Researcher: The target is a polymerase nucleotidyl transferase domain-containing protein from unclassified Methanosarcinales.

Target sequence: MGKERSKLIKSLKEFKDIICQKYDIKEVILFGSQVSGTADEESDVDLIVVGDEFKDKSPLKRPFELYLEWTMDYPVDFLCYTPEEFEEKRNEISIVRHAIHEGIAI

Starting nanobody: QVQLVESGGGLVQAGGSLRLSCVVSGSTYGVYMMGWYRQAPGKQRELVAAILPDDSILYVDSVKGRFTISKDNAKKTVYLQMNSLKPEDTADYFCNLVLRKGRARHVWGQGTQVTVSS

The predicted pose of the binder on its target:
């Protein structure tokens, strides 16, 4: 896992840099199987993405531009929140709170 | 199994036009987004235009007003009409689908070269 996870983290930092340049994005957190150490090279990438970019977008539309910027060869899912929504979820007993505590800030 | 075959690239003088076509073969189940990307020598692949799941269209600023993306669902074909071409548009152009069955995955074509001479 060391080399493959390090390559993934490097690629995710590059991805974060790109989307932060283009969109009002503040945080990206990797969670799920890539963090728990159960991932293989075909394992999914799960990301929380936080930013004001999502303020006027319905939940279904929020990840559209992120999927267009995602060119890596991993299946991906994005959980997209405004900063206000993220703070609410962080303070609740939720899958998001768990992901924040167990995940890797990019 | 989904495959993408681009055509329509070539050499054209500045100010000219080209129409790129991308034929989708195989099942279209799960198609979420479709688009065109380009990659100039020594540069990263960048988005040019996309058709989003709600059928709205997104263009990168440098091509707005000059390029038009469209689709023909009956022919399983995605088009990129490129007008008022500039030398800066010289690149390999790639058709792309985003397939979503839970999570999303990109499928790429082989690319078609567009060269714009001054």
């Amino acid at each position: 896992m060391g080399k493959e996870r390090s390559k993934l983290i490097k690629s995710l930092k590059e991805f974060k840099d790109i989307i932060c340049q283009k969109y009002d994005i503040k945080e990206v957190i990797l969670f799920g199987s890539q963090v728990s150490g159960t991932a293989d090279e075909e394992s999914d990438v799960d990301l929380i993405v936080v930013g004001d970019e999502f303020k006027d977008k319905s939940p279904l539309k929020r990840p559209f531009e992120l999927y267009l910027e995602w060119t890596m060869d991993y299946p991906v899912d994005f959980l997209c929140y405004t900063p206000e929504e993220f703070e609410e979820k962080r303070n609740e007993i939720s899958i998001v709170r768990h992901a924040i505590h167990e995940g890797i800030a990019i | 199994q989904v495959q993408l075959v681009e055509s329509g690239g070539g050499l054209v003088q500045a100010g000219g036009s080209l129409r790129l076509s991308c034929v989708v073969s195989g099942s279209t189940y799960g198609v979420y987004m479709m688009g065109w990307y380009r990659q100039a020598p020594g540069k990263q692949r960048e988005l040019v235009a996309a058709i989003l799941p709600d059928d709205s269209i997104l263009y990168v600023d440098s091509v707005k007003g000059r390029f038009t993306i469209s689709k023909d669902n009956a022919k399983k074909t995605v088009y990129l009409q490129m007008n008022s071409l500039k030398p800066e548009d010289t690149a390999d152009y790639f058709c792309n689908l985003v397939l979503r069955k839970g999570r999303a995955r990109h499928v790429w074509g082989q690319g078609t070269q567009v060269t714009v001479s001054s």

Modeller: Every structure and binding outcome here is predicted, and none is measured.

Researcher: With residues numbered sequentially along each chain, the first round is R100S+A104K+H106Y in the binder's CDR3. Does it hurt or help?

Modeller: It hurts predicted binding badly. In the starting binder, A104 pairs backbone to backbone with target V76, H106 hydrogen-bonds to the backbone of target Y67 and W70, and R100 only grazes the target. The variant has no reliable pose, and no single swap can be blamed.

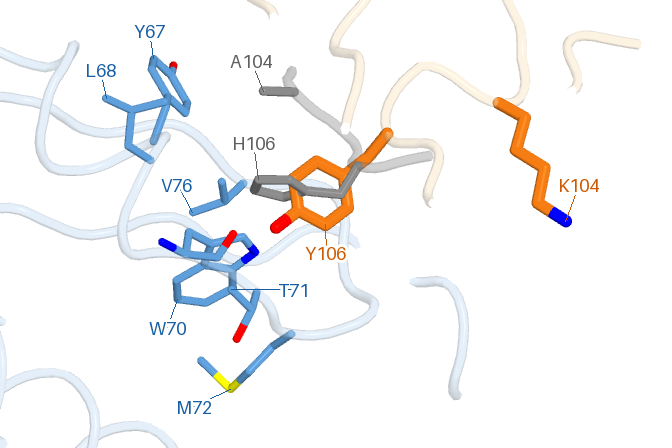
H106Y and A104K laid onto the earlier pose near target Y67, W70 and V76, with old side chains gray, new ones orange and target residues blue. Each close-up shows one of several predicted models, with close polar atoms joined by dashes; the text goes by what most predictions agree on, which may be fewer bonds.

Researcher: Does A104D alone leave binding intact?

Modeller: No, it impairs predicted binding. The binder's small A104 rests against target Y67 while pairing with V76. The variant's placement is uncertain, but a larger, charged side chain plausibly suits that close approach poorly.

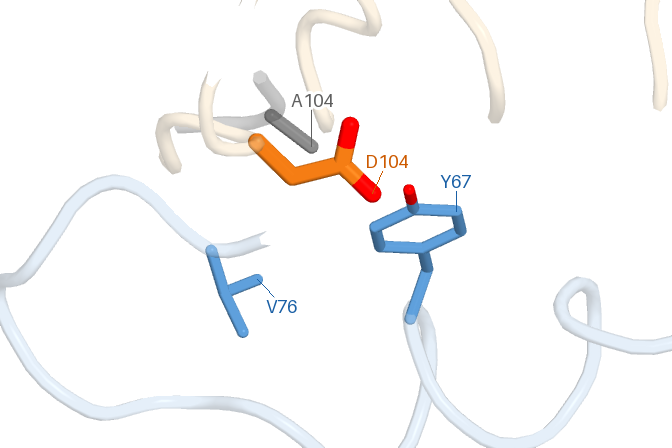
A104D laid onto the earlier pose beside target Y67 and V76.

Researcher: Does Y29S+L58K+R103Y improve on the start?

Modeller: Yes, predicted binding improves, and this becomes the working design. In CDR3, R103 forms salt bridges with target D44 and D46. Tyrosine gives those up but keeps the packing on target D44, P75, V76 and D77, and both packs against and hydrogen-bonds to D46. Binder position 29 makes no lasting contact either way, and 58 still only brushes target E65 and L68. That points to Y103, though the round doesn't isolate it.

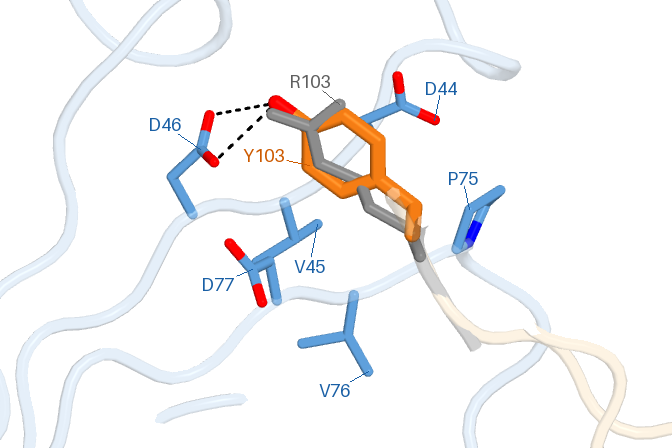
R103Y among target D44, D46, P75, V76 and D77.

Researcher: Does H106V hurt or help?

Modeller: Neither, by the prediction, so the working design keeps H106. Valine cannot make histidine's side-chain hydrogen bonds to the backbone of target Y67 and W70, and it only skims W70. The contacts don't explain why that loss is tolerated.

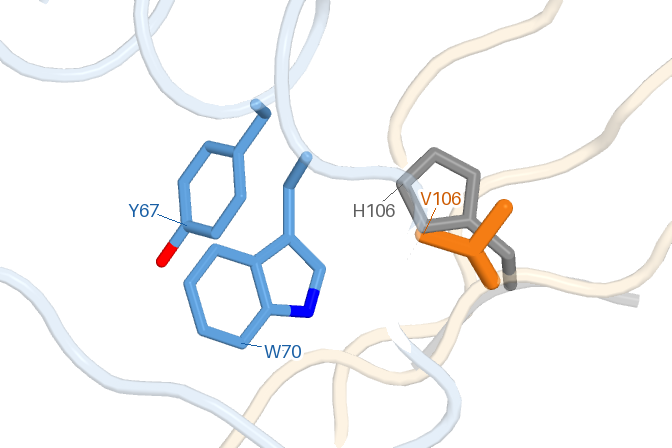
H106V beside target Y67 and W70.

Researcher: Does binding survive M33P+G102P+Y103R?

Modeller: No, predicted binding is severely impaired, with no dependable pose. M33, in CDR1, normally lies against the target's helical F64, Y67 and L68, while binder G102 sits at the edge of target D77. Proline restricts the backbone and removes its amide hydrogen, so either proline might distort the binder. The return to R103 may also contribute.

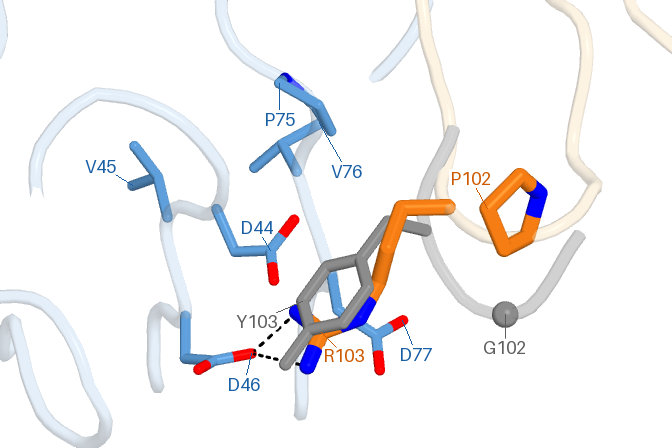
Y103R and G102P near target D44, D46 and D77.

Researcher: Is K58R+Y103D+R105Y an improvement on the working design?

Modeller: No, predicted binding declines. Binder R58 gains a salt bridge to target E65 and packing on L68, and Y105 rests on target P75 as the arginine does. But D103 trades the tyrosine's broad contact for a negative charge beside target D44, D46 and D77. Repulsion there probably outweighs any gain.

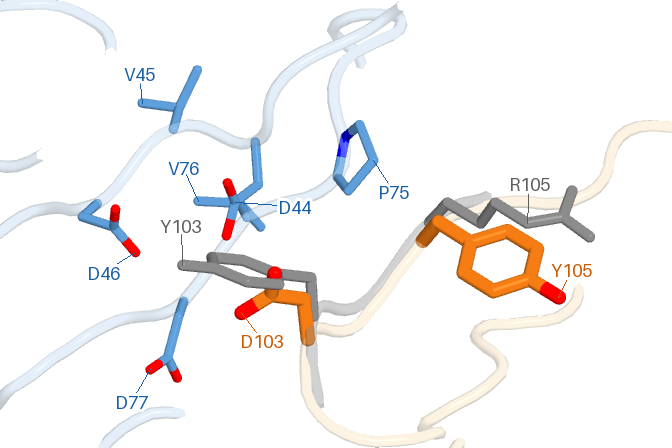
Y103D and R105Y near target D44, D46, P75 and D77.

Researcher: Does D54P+Y103F+R105K help or hurt?

Modeller: It hurts greatly in the prediction. In CDR2, P54 loses the aspartate's salt bridge to target K61. Binder F103 keeps the ring's packing but has no hydroxyl to bond with target D46, and K105 loses the contact with target P75. Each swap removes something, so their shares are unclear.

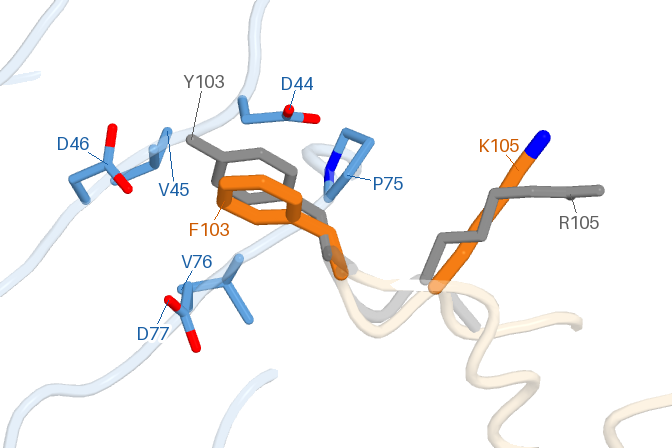
Y103F and R105K near target D46, P75 and V76.

Researcher: Does L52V leave binding intact?

Modeller: Yes, predicted binding is essentially untouched, and the working design keeps L52. This CDR2 leucine reaches target F64 and L68, whereas the shorter valine meets only F64. Its reach to L68 appears dispensable.

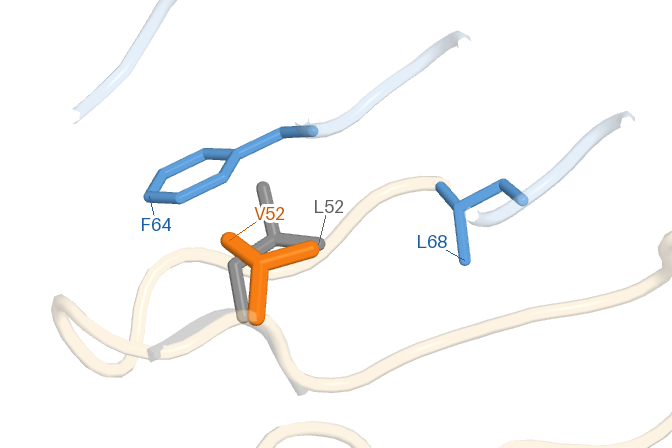
L52V beside target F64 and L68.

Researcher: Does Y32F+P53V+R100H bind better than the working design?

Modeller: No, predicted binding falls sharply, and the variant cannot be placed with confidence. In the working design, Y32 lies against target F64 and Y67, P53 meets target F64, and R100 now forms a salt bridge with target D77. A mostly neutral histidine would struggle to replace that bridge, and losing the proline may reshape CDR2, but neither explanation is isolated.

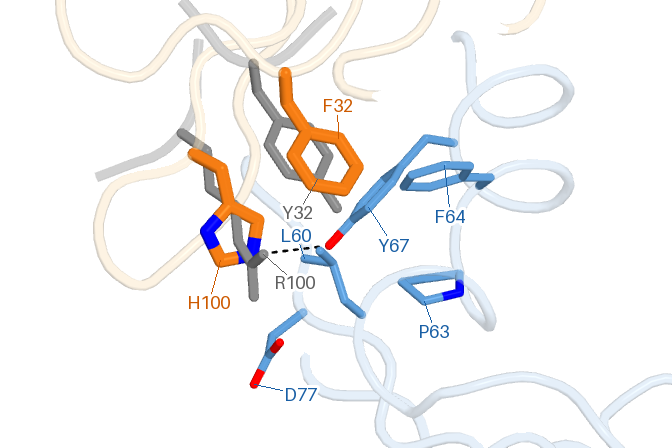
Y32F and R100H near target F64, Y67 and D77.

Researcher: Does S29Y+V31N+D55G hurt or help?

Modeller: It helps predicted binding, and all three swaps enter the working design, restoring the original Y29. Binder positions 29 and 31 in CDR1 and 55 in CDR2 have no persistent target contact before or after. The contacts therefore don't explain the gain, and an effect on loop shape is only a guess.

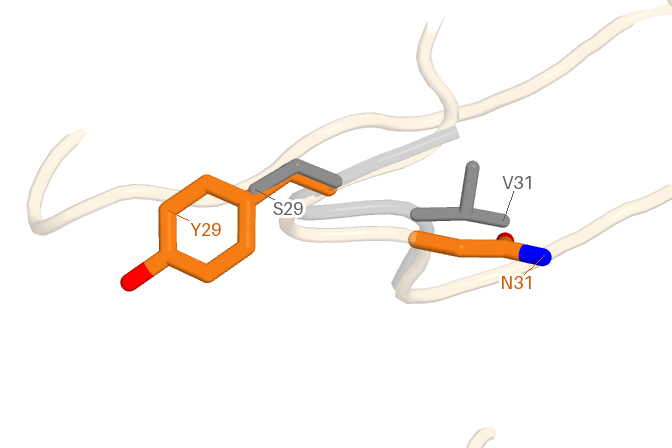
S29Y and V31N, with no target residue close enough to be drawn.

Researcher: Does binding hold up with Y32L?

Modeller: No, predicted binding weakens. The binder's tyrosine spans target F64 and Y67, but leucine keeps only Y67, suggesting that a broad aromatic ring covers this helix better. Binder A50 also loses its contact with target L68.

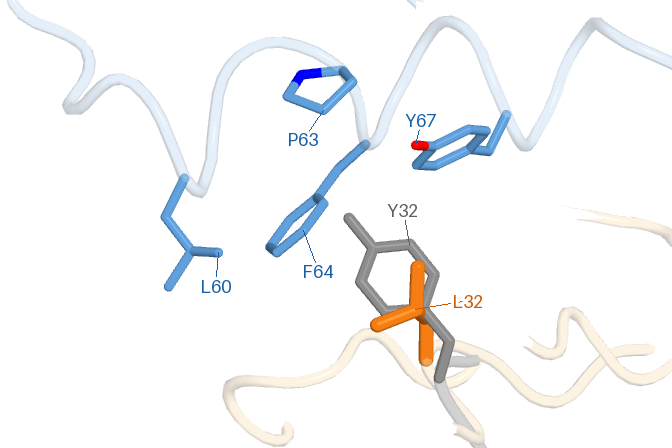
Y32L near target L60, P63, F64 and Y67.

Researcher: Does P53W+Y103M+A104V improve on the working design?

Modeller: No, predicted binding declines steeply, leaving no trustworthy pose. The swaps add bulk where binder P53 meets target F64 and where binder A104 pairs with target V76. Methionine also lacks the ring and hydroxyl that Y103 presents to target D46. Crowding and a lost hydrogen bond are both plausible causes.

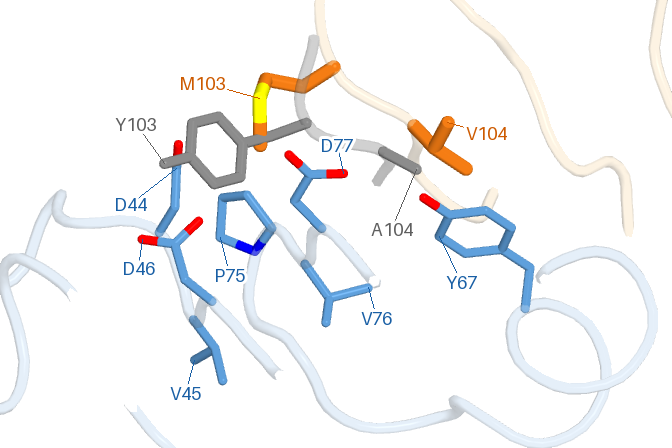
Y103M and A104V near target D46, Y67 and V76.

Researcher: Is L52W+R100Y+Y103R a help or a hindrance?

Modeller: A large hindrance to predicted binding, and the pose is unresolved. Tryptophan may be too big where binder L52 fits against target F64 and L68. Binder position 100 loses the charge that pairs with target D77, and 103 loses the tyrosine that bonds to target D46. Placing an arginine at 103 instead doesn't rescue this combination.

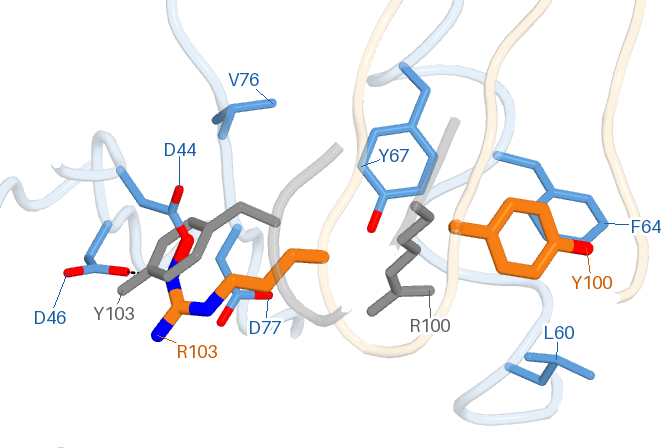
Y103R and R100Y near target D44, D46, Y67 and D77.

Researcher: Does P53F+K58Y+H106I preserve binding?

Modeller: No, it impairs predicted binding heavily. Binder F53 reaches target Y67 as well as F64, but binder Y32 loses both, as though displaced by the new ring. Y58 gives up the salt bridge that the working design's K58 now makes with target E65. I106 still touches target W70 but lacks histidine's hydrogen bonds. New contacts from binder V98 and R100 to target Y67 don't compensate.

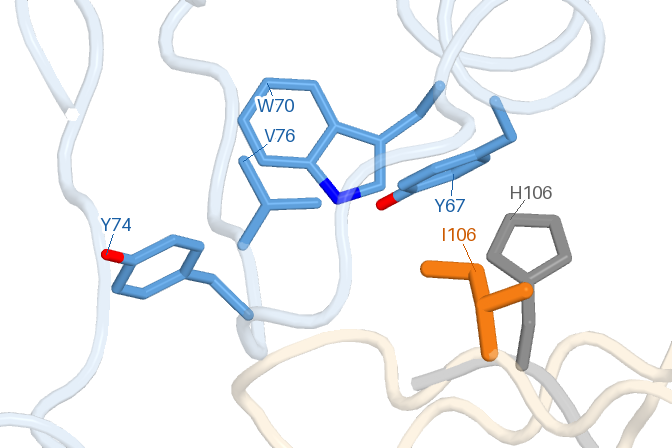
H106I beside target Y67, W70, Y74 and V76.

Researcher: Compared with the working design, is binding improved by M33L+A50L+L52W?

Modeller: No, it is predicted to be far weaker, with no convincing pose. Binder M33, A50 and L52 together cover the target's hydrophobic patch of F64, Y67 and L68. The replacements are also hydrophobic, but their branching and added bulk probably fit the space poorly.

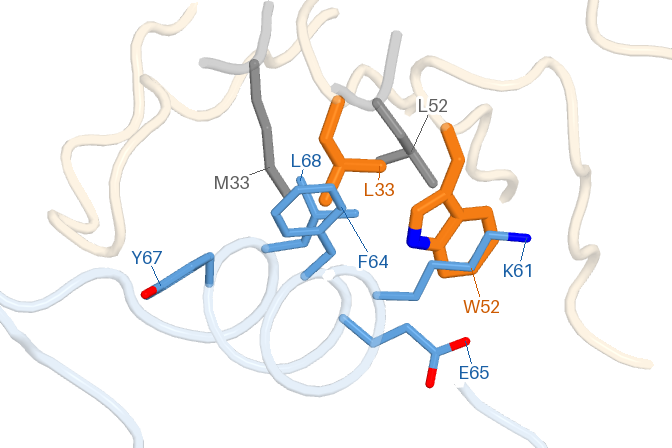
M33L and L52W near target F64, Y67 and L68.

Researcher: Does H106N hurt or help?

Modeller: It helps predicted binding greatly and joins the working design. Histidine hydrogen-bonds to the backbone of target Y67 and W70, whereas asparagine bonds to that of W70 and M72. Its compact amide, both donor and acceptor, may match this loop better. Since valine does about as well as histidine, the particular geometry seems to matter more than simply having hydrogen bonds. Binder framework residue Y37 also gains packing on target T71, while A50 loses touch with target L68.

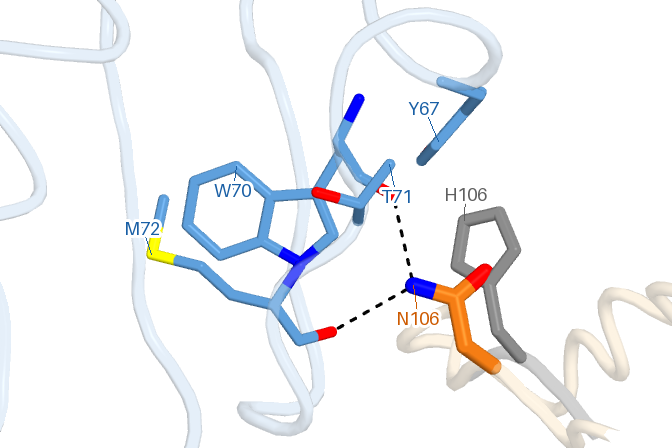
H106N beside target Y67, W70, T71 and M72.

Researcher: Does K58F+Y103Q+R105L leave binding intact?

Modeller: No, predicted binding suffers badly, and no reliable pose emerges. In the working design, K58 rests on target L68, R105 on target P75, and Y103 across the target surface around D46 and V76. Glutamine can hydrogen-bond but lacks tyrosine's flat ring, which may matter, though the other swaps could share the blame.

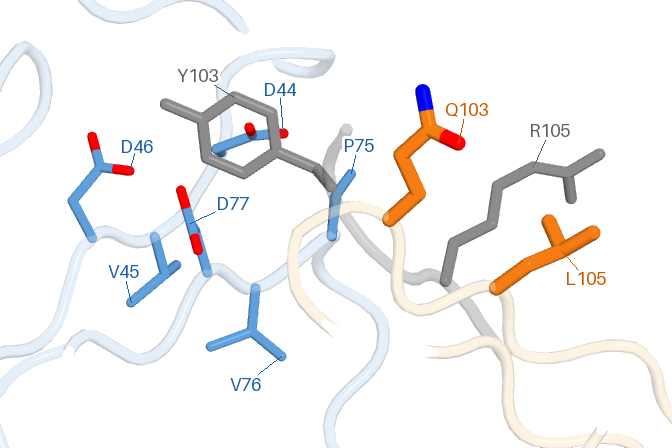
Y103Q and R105L near target D44, D46, P75 and D77.

Researcher: Which design is best overall?

Modeller: The one carrying V31N+D55G+L58K+R103Y+H106N, which has a confidently modelled interface and is predicted to bind far better than the start.

Final sequence: QVQLVESGGGLVQAGGSLRLSCVVSGSTYGNYMMGWYRQAPGKQRELVAAILPDGSIKYVDSVKGRFTISKDNAKKTVYLQMNSLKPEDTADYFCNLVLRKGYARNVWGQGTQVTVSS

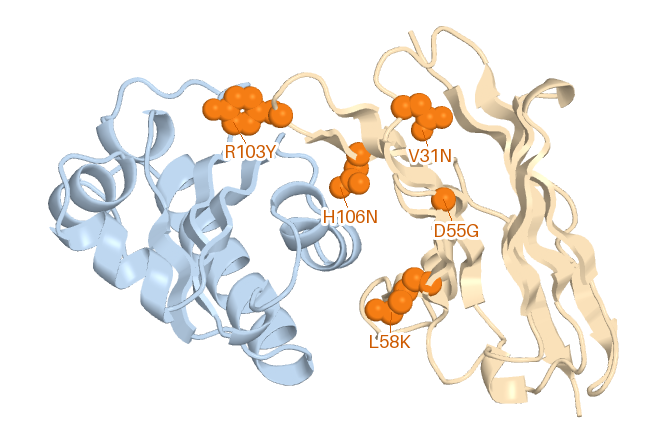
The whole final complex, with the target pale blue, the binder pale orange and side chains that differ from the start as orange spheres.

Researcher: What does this target want from a binder?

Modeller: The predictions favor a close-fitting cover over the target's helical F64, Y67 and L68. The binder supplies an aromatic ring at 32, methionine at 33, proline at 53 and a modest aliphatic side chain at 52, where leucine or valine serves. Its D54 pairs with target K61, its K58 and framework Y37 and L47 meet target L68, and its Y37 and W108 rest on target T71.

In CDR3, they favor asparagine at 106 for the backbone of target W70 and M72, the only gain traced to a single swap. They also favor a small residue at 104, pairing with target V76. Tyrosine at 103 bonding to target D46, arginine at 100 facing target D77 and arginine at 105 over target P75 look useful too, though that evidence comes from combined swaps.

They argue against aspartate at binder position 104, leucine at 32 and, probably, negative charge at 103 beside the target's acidic cluster. Combinations that add bulk at binder positions 50, 52 or 53, or introduce prolines at 33, 54 or 102, all fare much worse in the predictions, although no single swap among them can be held responsible.